Interviewer: A proline on one of the target's loops has side chains from two binder helices gathered around it. It belongs to a ricin B lectin domain-containing protein from Streptomyces, and the binder is an 85-residue minibinder.

The target sequence is: MVNLSTGRCLDIRDGDLEQGNDVVTAPCSGSATQRWRFDTYLGVLRSAADDDFCLDSRGATDRGVGIWTCDSVHSDNGDNLRFSVGPDGTIRPDIAIETAVTPDGRHGVALRPLDGERDQRWRAGTR

The starting binder is: LSVAQLRRIFETLLSDFEVFYAAYLAGEADRFGLDPEELLVVLRGWLRRMQATRDRIRARGADLAPESARKFERYTREVAEIRSQ

Co-folded model of the target and the binder:
Amino acid sequence: MVNLSTGRCLDIRDGDLEQGNDVVTAPCSGSATQRWRFDTYLGVLRSAADDDFCLDSRGATDRGVGIWTCDSVHSDNGDNLRFSVGPDGTIRPDIAIETAVTPDGRHGVALRPLDGERDQRWRAGTR
Amino acid sequence: LSVAQLRRIFETLLSDFEVFYAAYLAGEADRFGLDPEELLVVLRGWLRRMQATRDRIRARGADLAPESARKFERYTREVAEIRSQ
């Protein structure tokens, strides 16, 4: 997933596939940790590095974005793992559908209010 | 999530569905890096997710706006009539 403004990829910090780890932006490298598959039925973004890990909104707009096991989509907190990937390239969490995954600082990501800017738009790929 | 939040989620899904469905009908699945059969699978999954969201709204004693309900029901019927290979 490549950011259309920064050209950086949505990645898993240090490639560590552990529950609760941070999602970050990193230079695009072709790593499987930079590839994501959207499961349209469940509304989850699965990591290509390990299909059991999903993007996690962490249930609030002020906690960044991480990974968690996809099986938790069936739990009471399953809404934390649900996103919409729009035709405009936005990645929007069910817990705050008026926000989008946005680069924050050098390497961070945050859930920011939709503002129509290119830094809220992502495309598939790693280049 | 509240009824208002679930309604917003449904309206987002419906709006996004309309864009993807229009592209499917126009033979433009390649706009999204998909072939037509892949896009049809996406559309069917989207409709199931929309139905699950509506069910959550109904469980709380509410429902969609009438216009949104009519559109969703029409799209569900239309997609159900598409033959897959």

What kind of evidence are we discussing?

Designer: The structures are modelled, and each verdict on binding is a prediction drawn from them, not a measurement. Each mutant is built on the best design so far, the template, and compared with it.

Interviewer: What happens with p.Arg8Ala and p.Val42Asn in the binder?

Designer: Arg8, on helix 1, only grazes target Ile97 and Glu98, while Val42, on helix 3, rests against target Thr40. The mutant ranks far better and becomes the template. Asn42 adds a backbone hydrogen bond to Thr40, and binder Arg49 now meets target Tyr41, although binder Asp16 loses its salt bridge to target Arg92. Asparagine may suit the polar threonine, but this pair alone cannot separate the swaps.

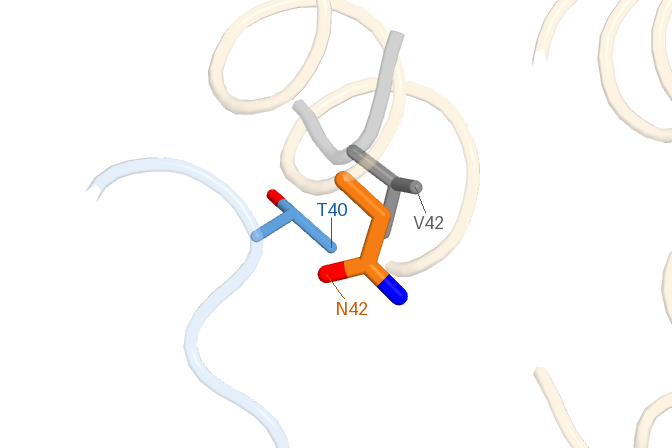
The p.Val42Asn swap beside target Thr40, with the old side chain gray, the new one orange and target residues blue. Throughout, dashed lines are the polar contacts of just the one model drawn; the text counts only contacts that most of the models share.

Interviewer: And p.Asp16His?

Designer: Asp16, on helix 1, lies against that target proline, Pro87. The ranking is essentially unchanged, so the template stays. Histidine also reaches target Gly86, but the added contact brings no evident benefit.

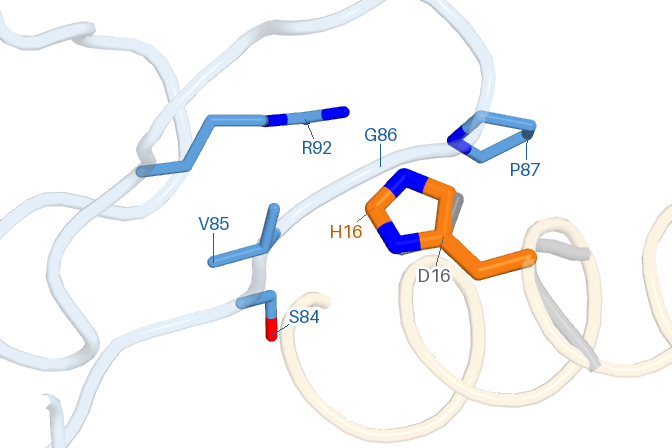
The p.Asp16His swap near target Gly86, Pro87 and Arg92.

Interviewer: What about p.Leu1Ala with p.Gly45Leu?

Designer: Leu1, at the binder's tip, contacts target Asp79 and Asp94, and Gly45, on helix 3, skims target Thr40 and Tyr41. This mutant is predicted to bind far worse. Ala1 has no lasting contact, Leu45 presses on Thr40, and binder Asn42 loses its hydrogen bond there. Lost packing at the tip, crowding near Thr40, or both could be responsible.

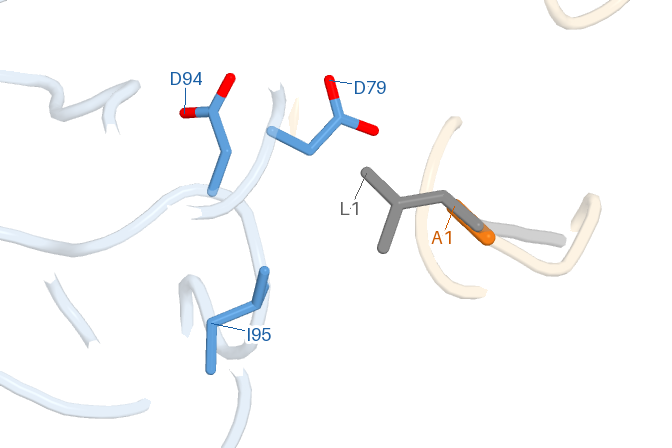
The p.Leu1Ala swap near target Asp79, Asp94 and Ile95.

Interviewer: Suppose p.Gly45Leu comes with p.Val19Lys.

Designer: Val19, on helix 1, touches target Pro87, and Gly45 sits just off the target's Thr40 loop. The pair ranks worse. Lys19 still meets Pro87, but Leu45 contacts target Phe38 and the binder shifts, taking its Ile9 off target Asp94 and Ile97 while making other contacts. Both Leu45 mutants fall behind, which suggests limited room there, though neither isolates that swap.

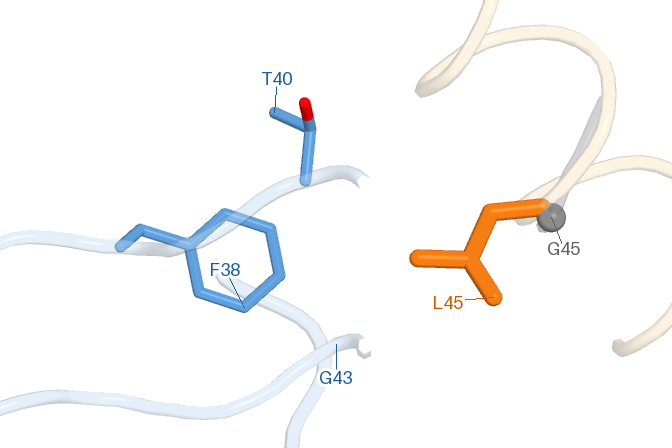
The p.Gly45Leu swap near target Phe38, Thr40 and Gly43, with the old binder laid onto the new pose.

Interviewer: How does the charge reversal p.Arg48Glu fare?

Designer: Arg48, on helix 3, leans on target Tyr41. The swap is predicted to destabilize the complex. Glutamate still touches the tyrosine, but binder Arg49 no longer does, and binder Asn42 loses its hydrogen bond. Arginine's long, positive side chain may suit the aromatic ring better and help seat its neighbours.

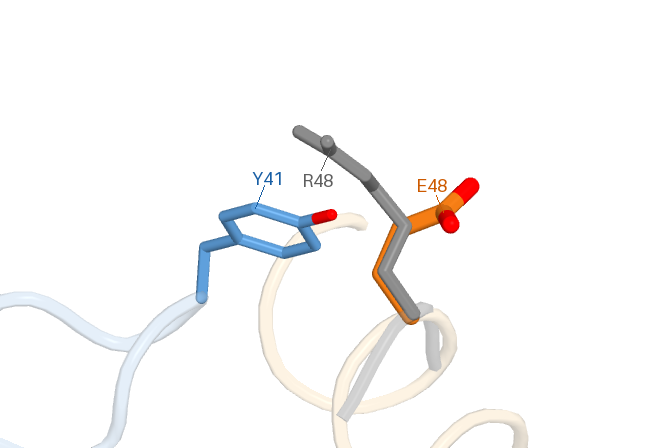
The p.Arg48Glu swap beside target Tyr41.

Interviewer: What of p.Asp16His together with p.Arg44Glu?

Designer: Asp16 sits on target Pro87, while Arg44, on helix 3, makes no consistent target contact. The mutant is predicted to bind better, and both swaps enter the template. His16 covers target Gly86 and Pro87, and Glu44 stays off the interface. Since histidine alone makes little difference, Glu44 or the combination seems to matter, perhaps through overall charge. The contacts do not explain it.

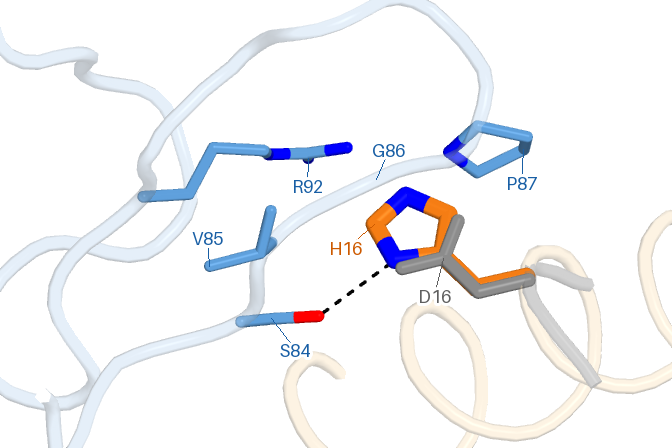
The p.Asp16His swap alongside target Ser84 through Pro87 and Arg92.

Interviewer: And p.Asn42Val with p.Arg48Ala?

Designer: Asn42 has its backbone hydrogen bond to target Thr40, and Arg48 lies against target Tyr41. This pair ranks far worse. Both replacements still touch those partners, but the hydrogen bond is gone. Loosening two holds on the same target loop is a plausible cause.

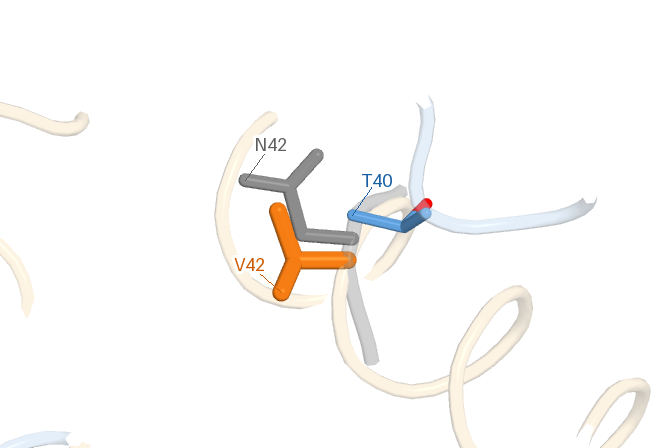
The p.Asn42Val swap beside target Thr40.

Interviewer: What if p.Asn42Val is paired with p.Trp46Thr?

Designer: Trp46, a helical turn from Asn42, shares target Thr40 with it and also reaches target Phe38. Predicted binding is about the same, and the template is kept. Val42 lacks the hydrogen bond and Thr46 loses steady contact, so the contacts do not explain why the ranking holds.

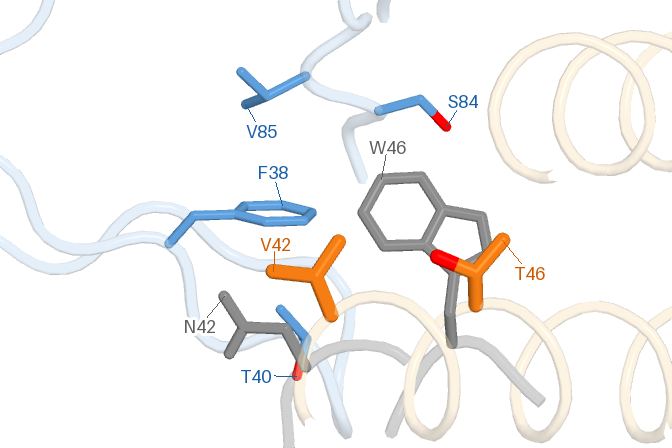
The p.Trp46Thr and p.Asn42Val swaps near target Phe38 and Thr40.

Interviewer: And p.Asn42Val with p.Leu64Val?

Designer: Asn42 is again bonded to target Thr40, while Leu64 lies in a binder loop with no regular target partner. The swaps are predicted to destabilize the complex greatly. Here Val42 keeps the backbone hydrogen bond, Val64 remains out of contact, and binder Phe32 leaves target Pro87. A subtle rearrangement of the binder is possible. Across the Val42 mutants, that hydrogen bond alone cannot account for the outcomes.

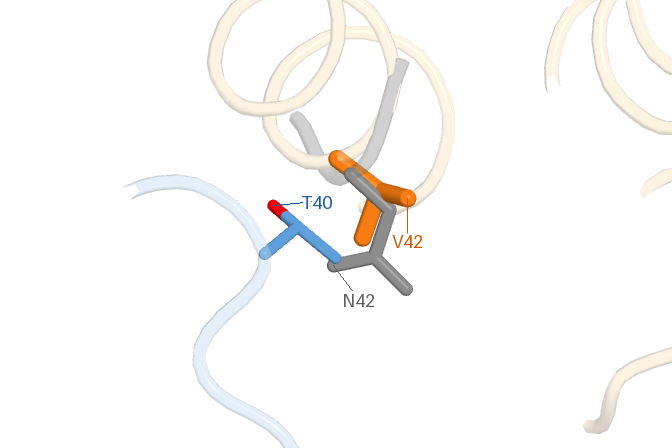
Target Thr40 with the binder's p.Asn42Val swap.

Interviewer: What does p.Leu1Met do?

Designer: In this template, Leu1 rests on target Asp79. The swap is predicted to stabilize the complex and is carried forward. Methionine contacts both Asp79 and target Asp94, probably because its flexible, unbranched chain can lie across the two.

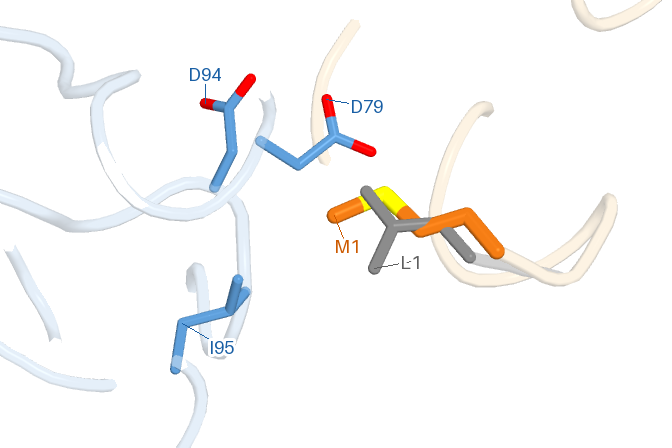
The p.Leu1Met swap near target Asp79, Asp94 and Ile95.

Interviewer: How about p.Phe20Ser with p.Asn42Tyr?

Designer: Phe20, on helix 1, covers target Gly86 and Pro87, and Asn42 holds target Thr40. The mutant ranks worse. Tyr42 preserves both the packing and the backbone hydrogen bond, but Ser20 falls out of contact. Binder His16 now touches target Ser84 without the hydrogen bond it makes in the template, and binder Trp46 leaves target Phe38. Losing the ring over the proline may be the cost, though the bulkier tyrosine could contribute.

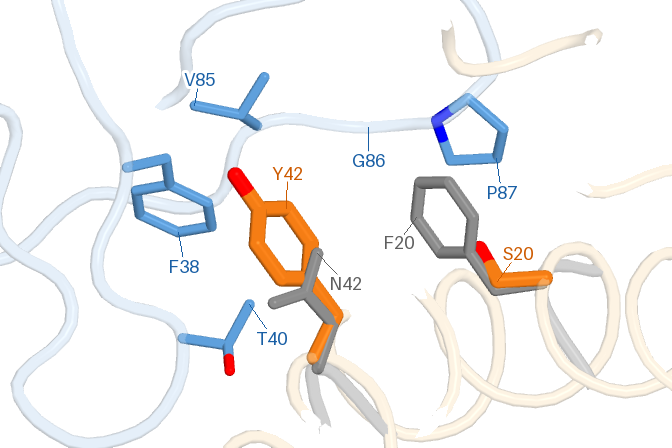
The p.Asn42Tyr and p.Phe20Ser swaps near target Phe38, Thr40, Gly86 and Pro87.

Interviewer: And p.Phe20Met with p.Arg49Asp?

Designer: Phe20 lies over target Gly86 and Pro87. Arg49, on helix 3, contacts target Tyr41 and Gly43, hydrogen bonds to the backbone of target Phe83, and forms a salt bridge with target Asp94. Predicted binding is far worse. The mutant's placement is too uncertain to describe new contacts. A short, negative aspartate would probably forfeit arginine's bonds and repel Asp94, but an effect of Met20 cannot be excluded.

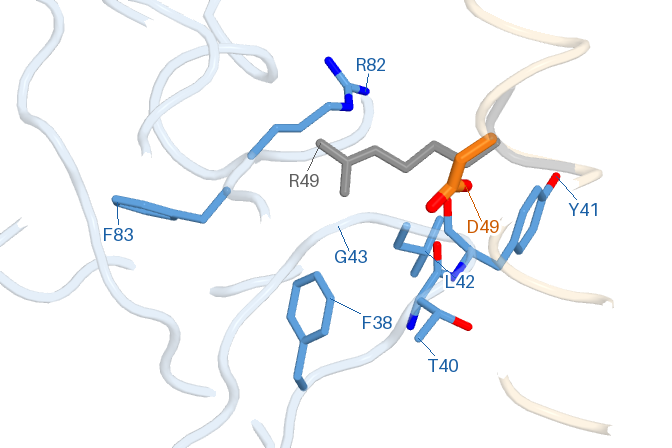
The p.Arg49Asp swap near target Tyr41, Gly43 and Phe83, with the mutant laid onto the template's pose.

Interviewer: Where do p.His16Phe and p.Val19Thr land?

Designer: His16 hydrogen bonds to target Ser84 and touches target Gly86 and Pro87, and Val19 also meets the proline. The mutant ranks about level with the template, which stays. Phe16 spreads across those three residues and target Arg92, Thr19 keeps the proline contact, and binder Arg49 gains a hydrogen bond to Ser84. These gains may offset the loss of histidine's bond.

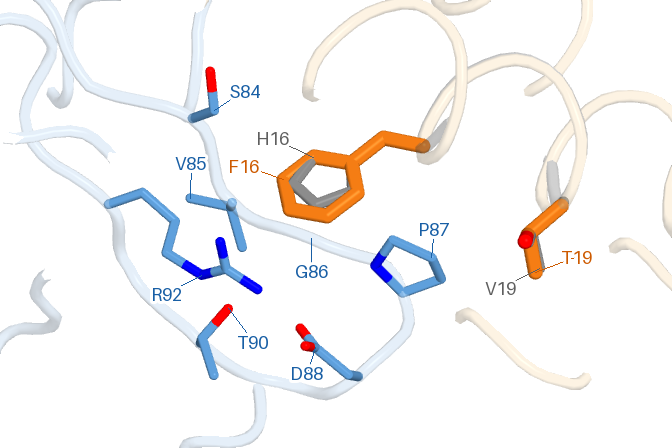
The p.His16Phe and p.Val19Thr swaps near target Ser84, Gly86, Pro87 and Arg92.

Interviewer: What about the reversion p.Ala8Arg?

Designer: Ala8 just brushes target Ile97. Predicted binding hardly moves, so alanine remains. Arginine makes only glancing contact with Ile97 and target Glu98. This suggests that p.Val42Asn supplies most of the first mutant's gain, although the template now differs.

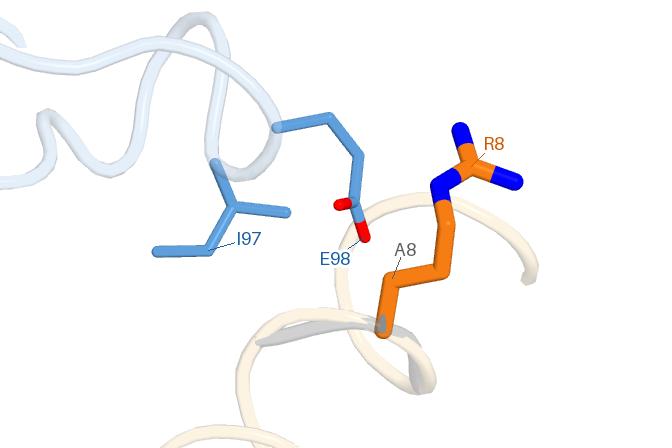
The p.Ala8Arg swap near target Ile97 and Glu98.

Interviewer: And p.Val19Ile?

Designer: Val19 sits against target Pro87. The mutant ranks much the same and is not adopted. Isoleucine keeps that contact, while binder His16 loses its hydrogen bond to target Ser84. The extra carbon appears to offer little.

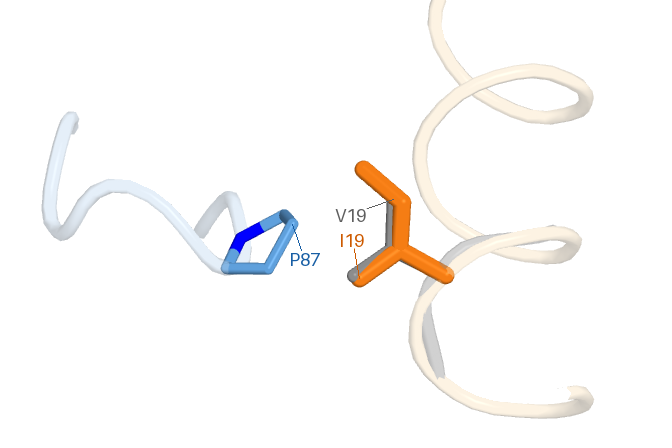
The p.Val19Ile swap beside target Pro87.

Interviewer: How does p.Phe20Tyr compare?

Designer: Phe20 spans target Gly86 and Pro87. No clear change in binding is predicted, and phenylalanine stays. Tyrosine remains on the proline and hydrogen bonds to the backbone of target Val85, but binder His16 gives up its bond to target Seral position 84. One polar contact may simply replace another.

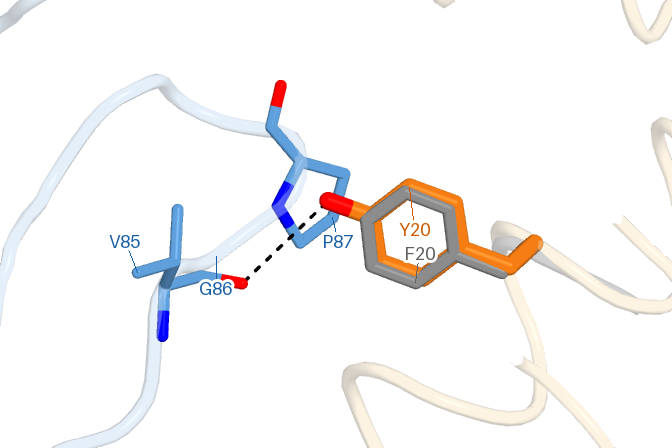
The p.Phe20Tyr swap near target Val85, Gly86 and Pro87.

Interviewer: And p.Ala8Gly?

Designer: Ala8 is at the fringe of the interface, by target Ile97. The ranking is about unchanged, as the template continues to be the reference. Glycine also only grazes Ile97, so this side chain seems to contribute little.

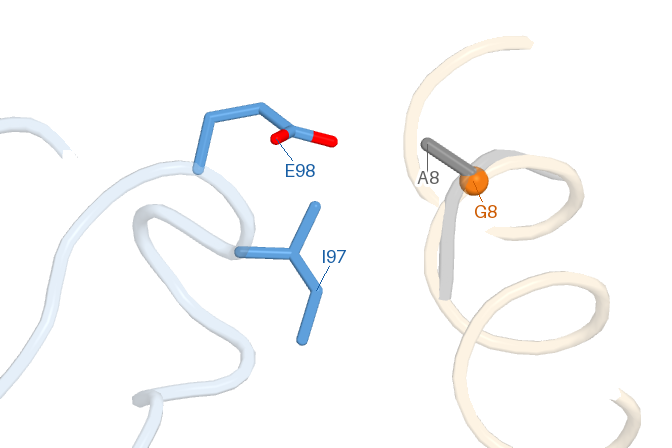
The p.Ala8Gly swap near target Ile97 and Glu98.

Interviewer: Which design comes out best overall?

Designer: The one carrying p.Leu1Met, p.Arg8Ala, p.Asp16His, p.Val42Asn and p.Arg44Glu. It ranks far better than the start, and its interface is predicted with confidence.

Its sequence is: MSVAQLRAIFETLLSHFEVFYAAYLAGEADRFGLDPEELLVNLEGWLRRMQATRDRIRARGADLAPESARKFERYTREVAEIRSQ

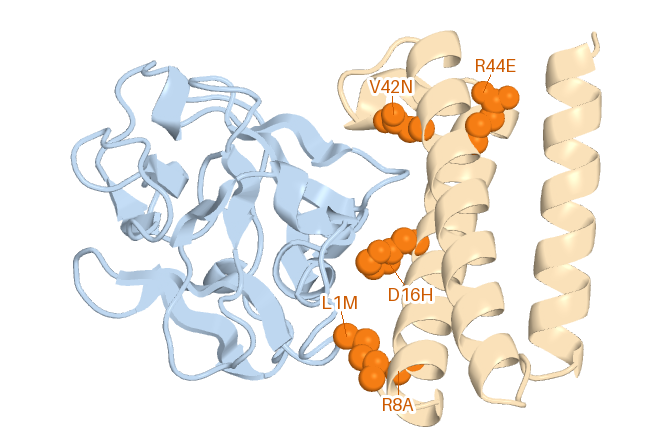
The whole final complex, with the target pale blue, the binder pale orange and side chains that differ from the start as orange spheres.

Interviewer: So what does this target want from a binder?

Designer: The predictions favor a cluster around target Pro87, formed by binder His16, Val19, Phe20 and Phe32. Position 20 appears to want an aromatic ring, position 16 accepts histidine or phenylalanine, and position 19 tolerates valine, isoleucine or threonine. Nearer the binder's tip, Ile9 and Thr12 cover target Ile97, and methionine is favored at position 1, across target Asp79 and Asp94. Position 8 is permissive.

On helix 3, they favor asparagine at 42 against target Thr40, arginine at 48 against target Tyr41, and arginine at 49 reaching target Phe83 and Asp94. Binder Arg56 adds a salt bridge to target Asp79, though no swap tests it. Binder Glu44 is favored alongside His16 despite lacking a steady contact, while Trp46 appears replaceable in the one pairing seen.

The predictions argue against glutamate at 48 and, on the less certain evidence of paired swaps, against aspartate at 49, leucine at 45, lysine at 19, and small side chains at 1 or 20.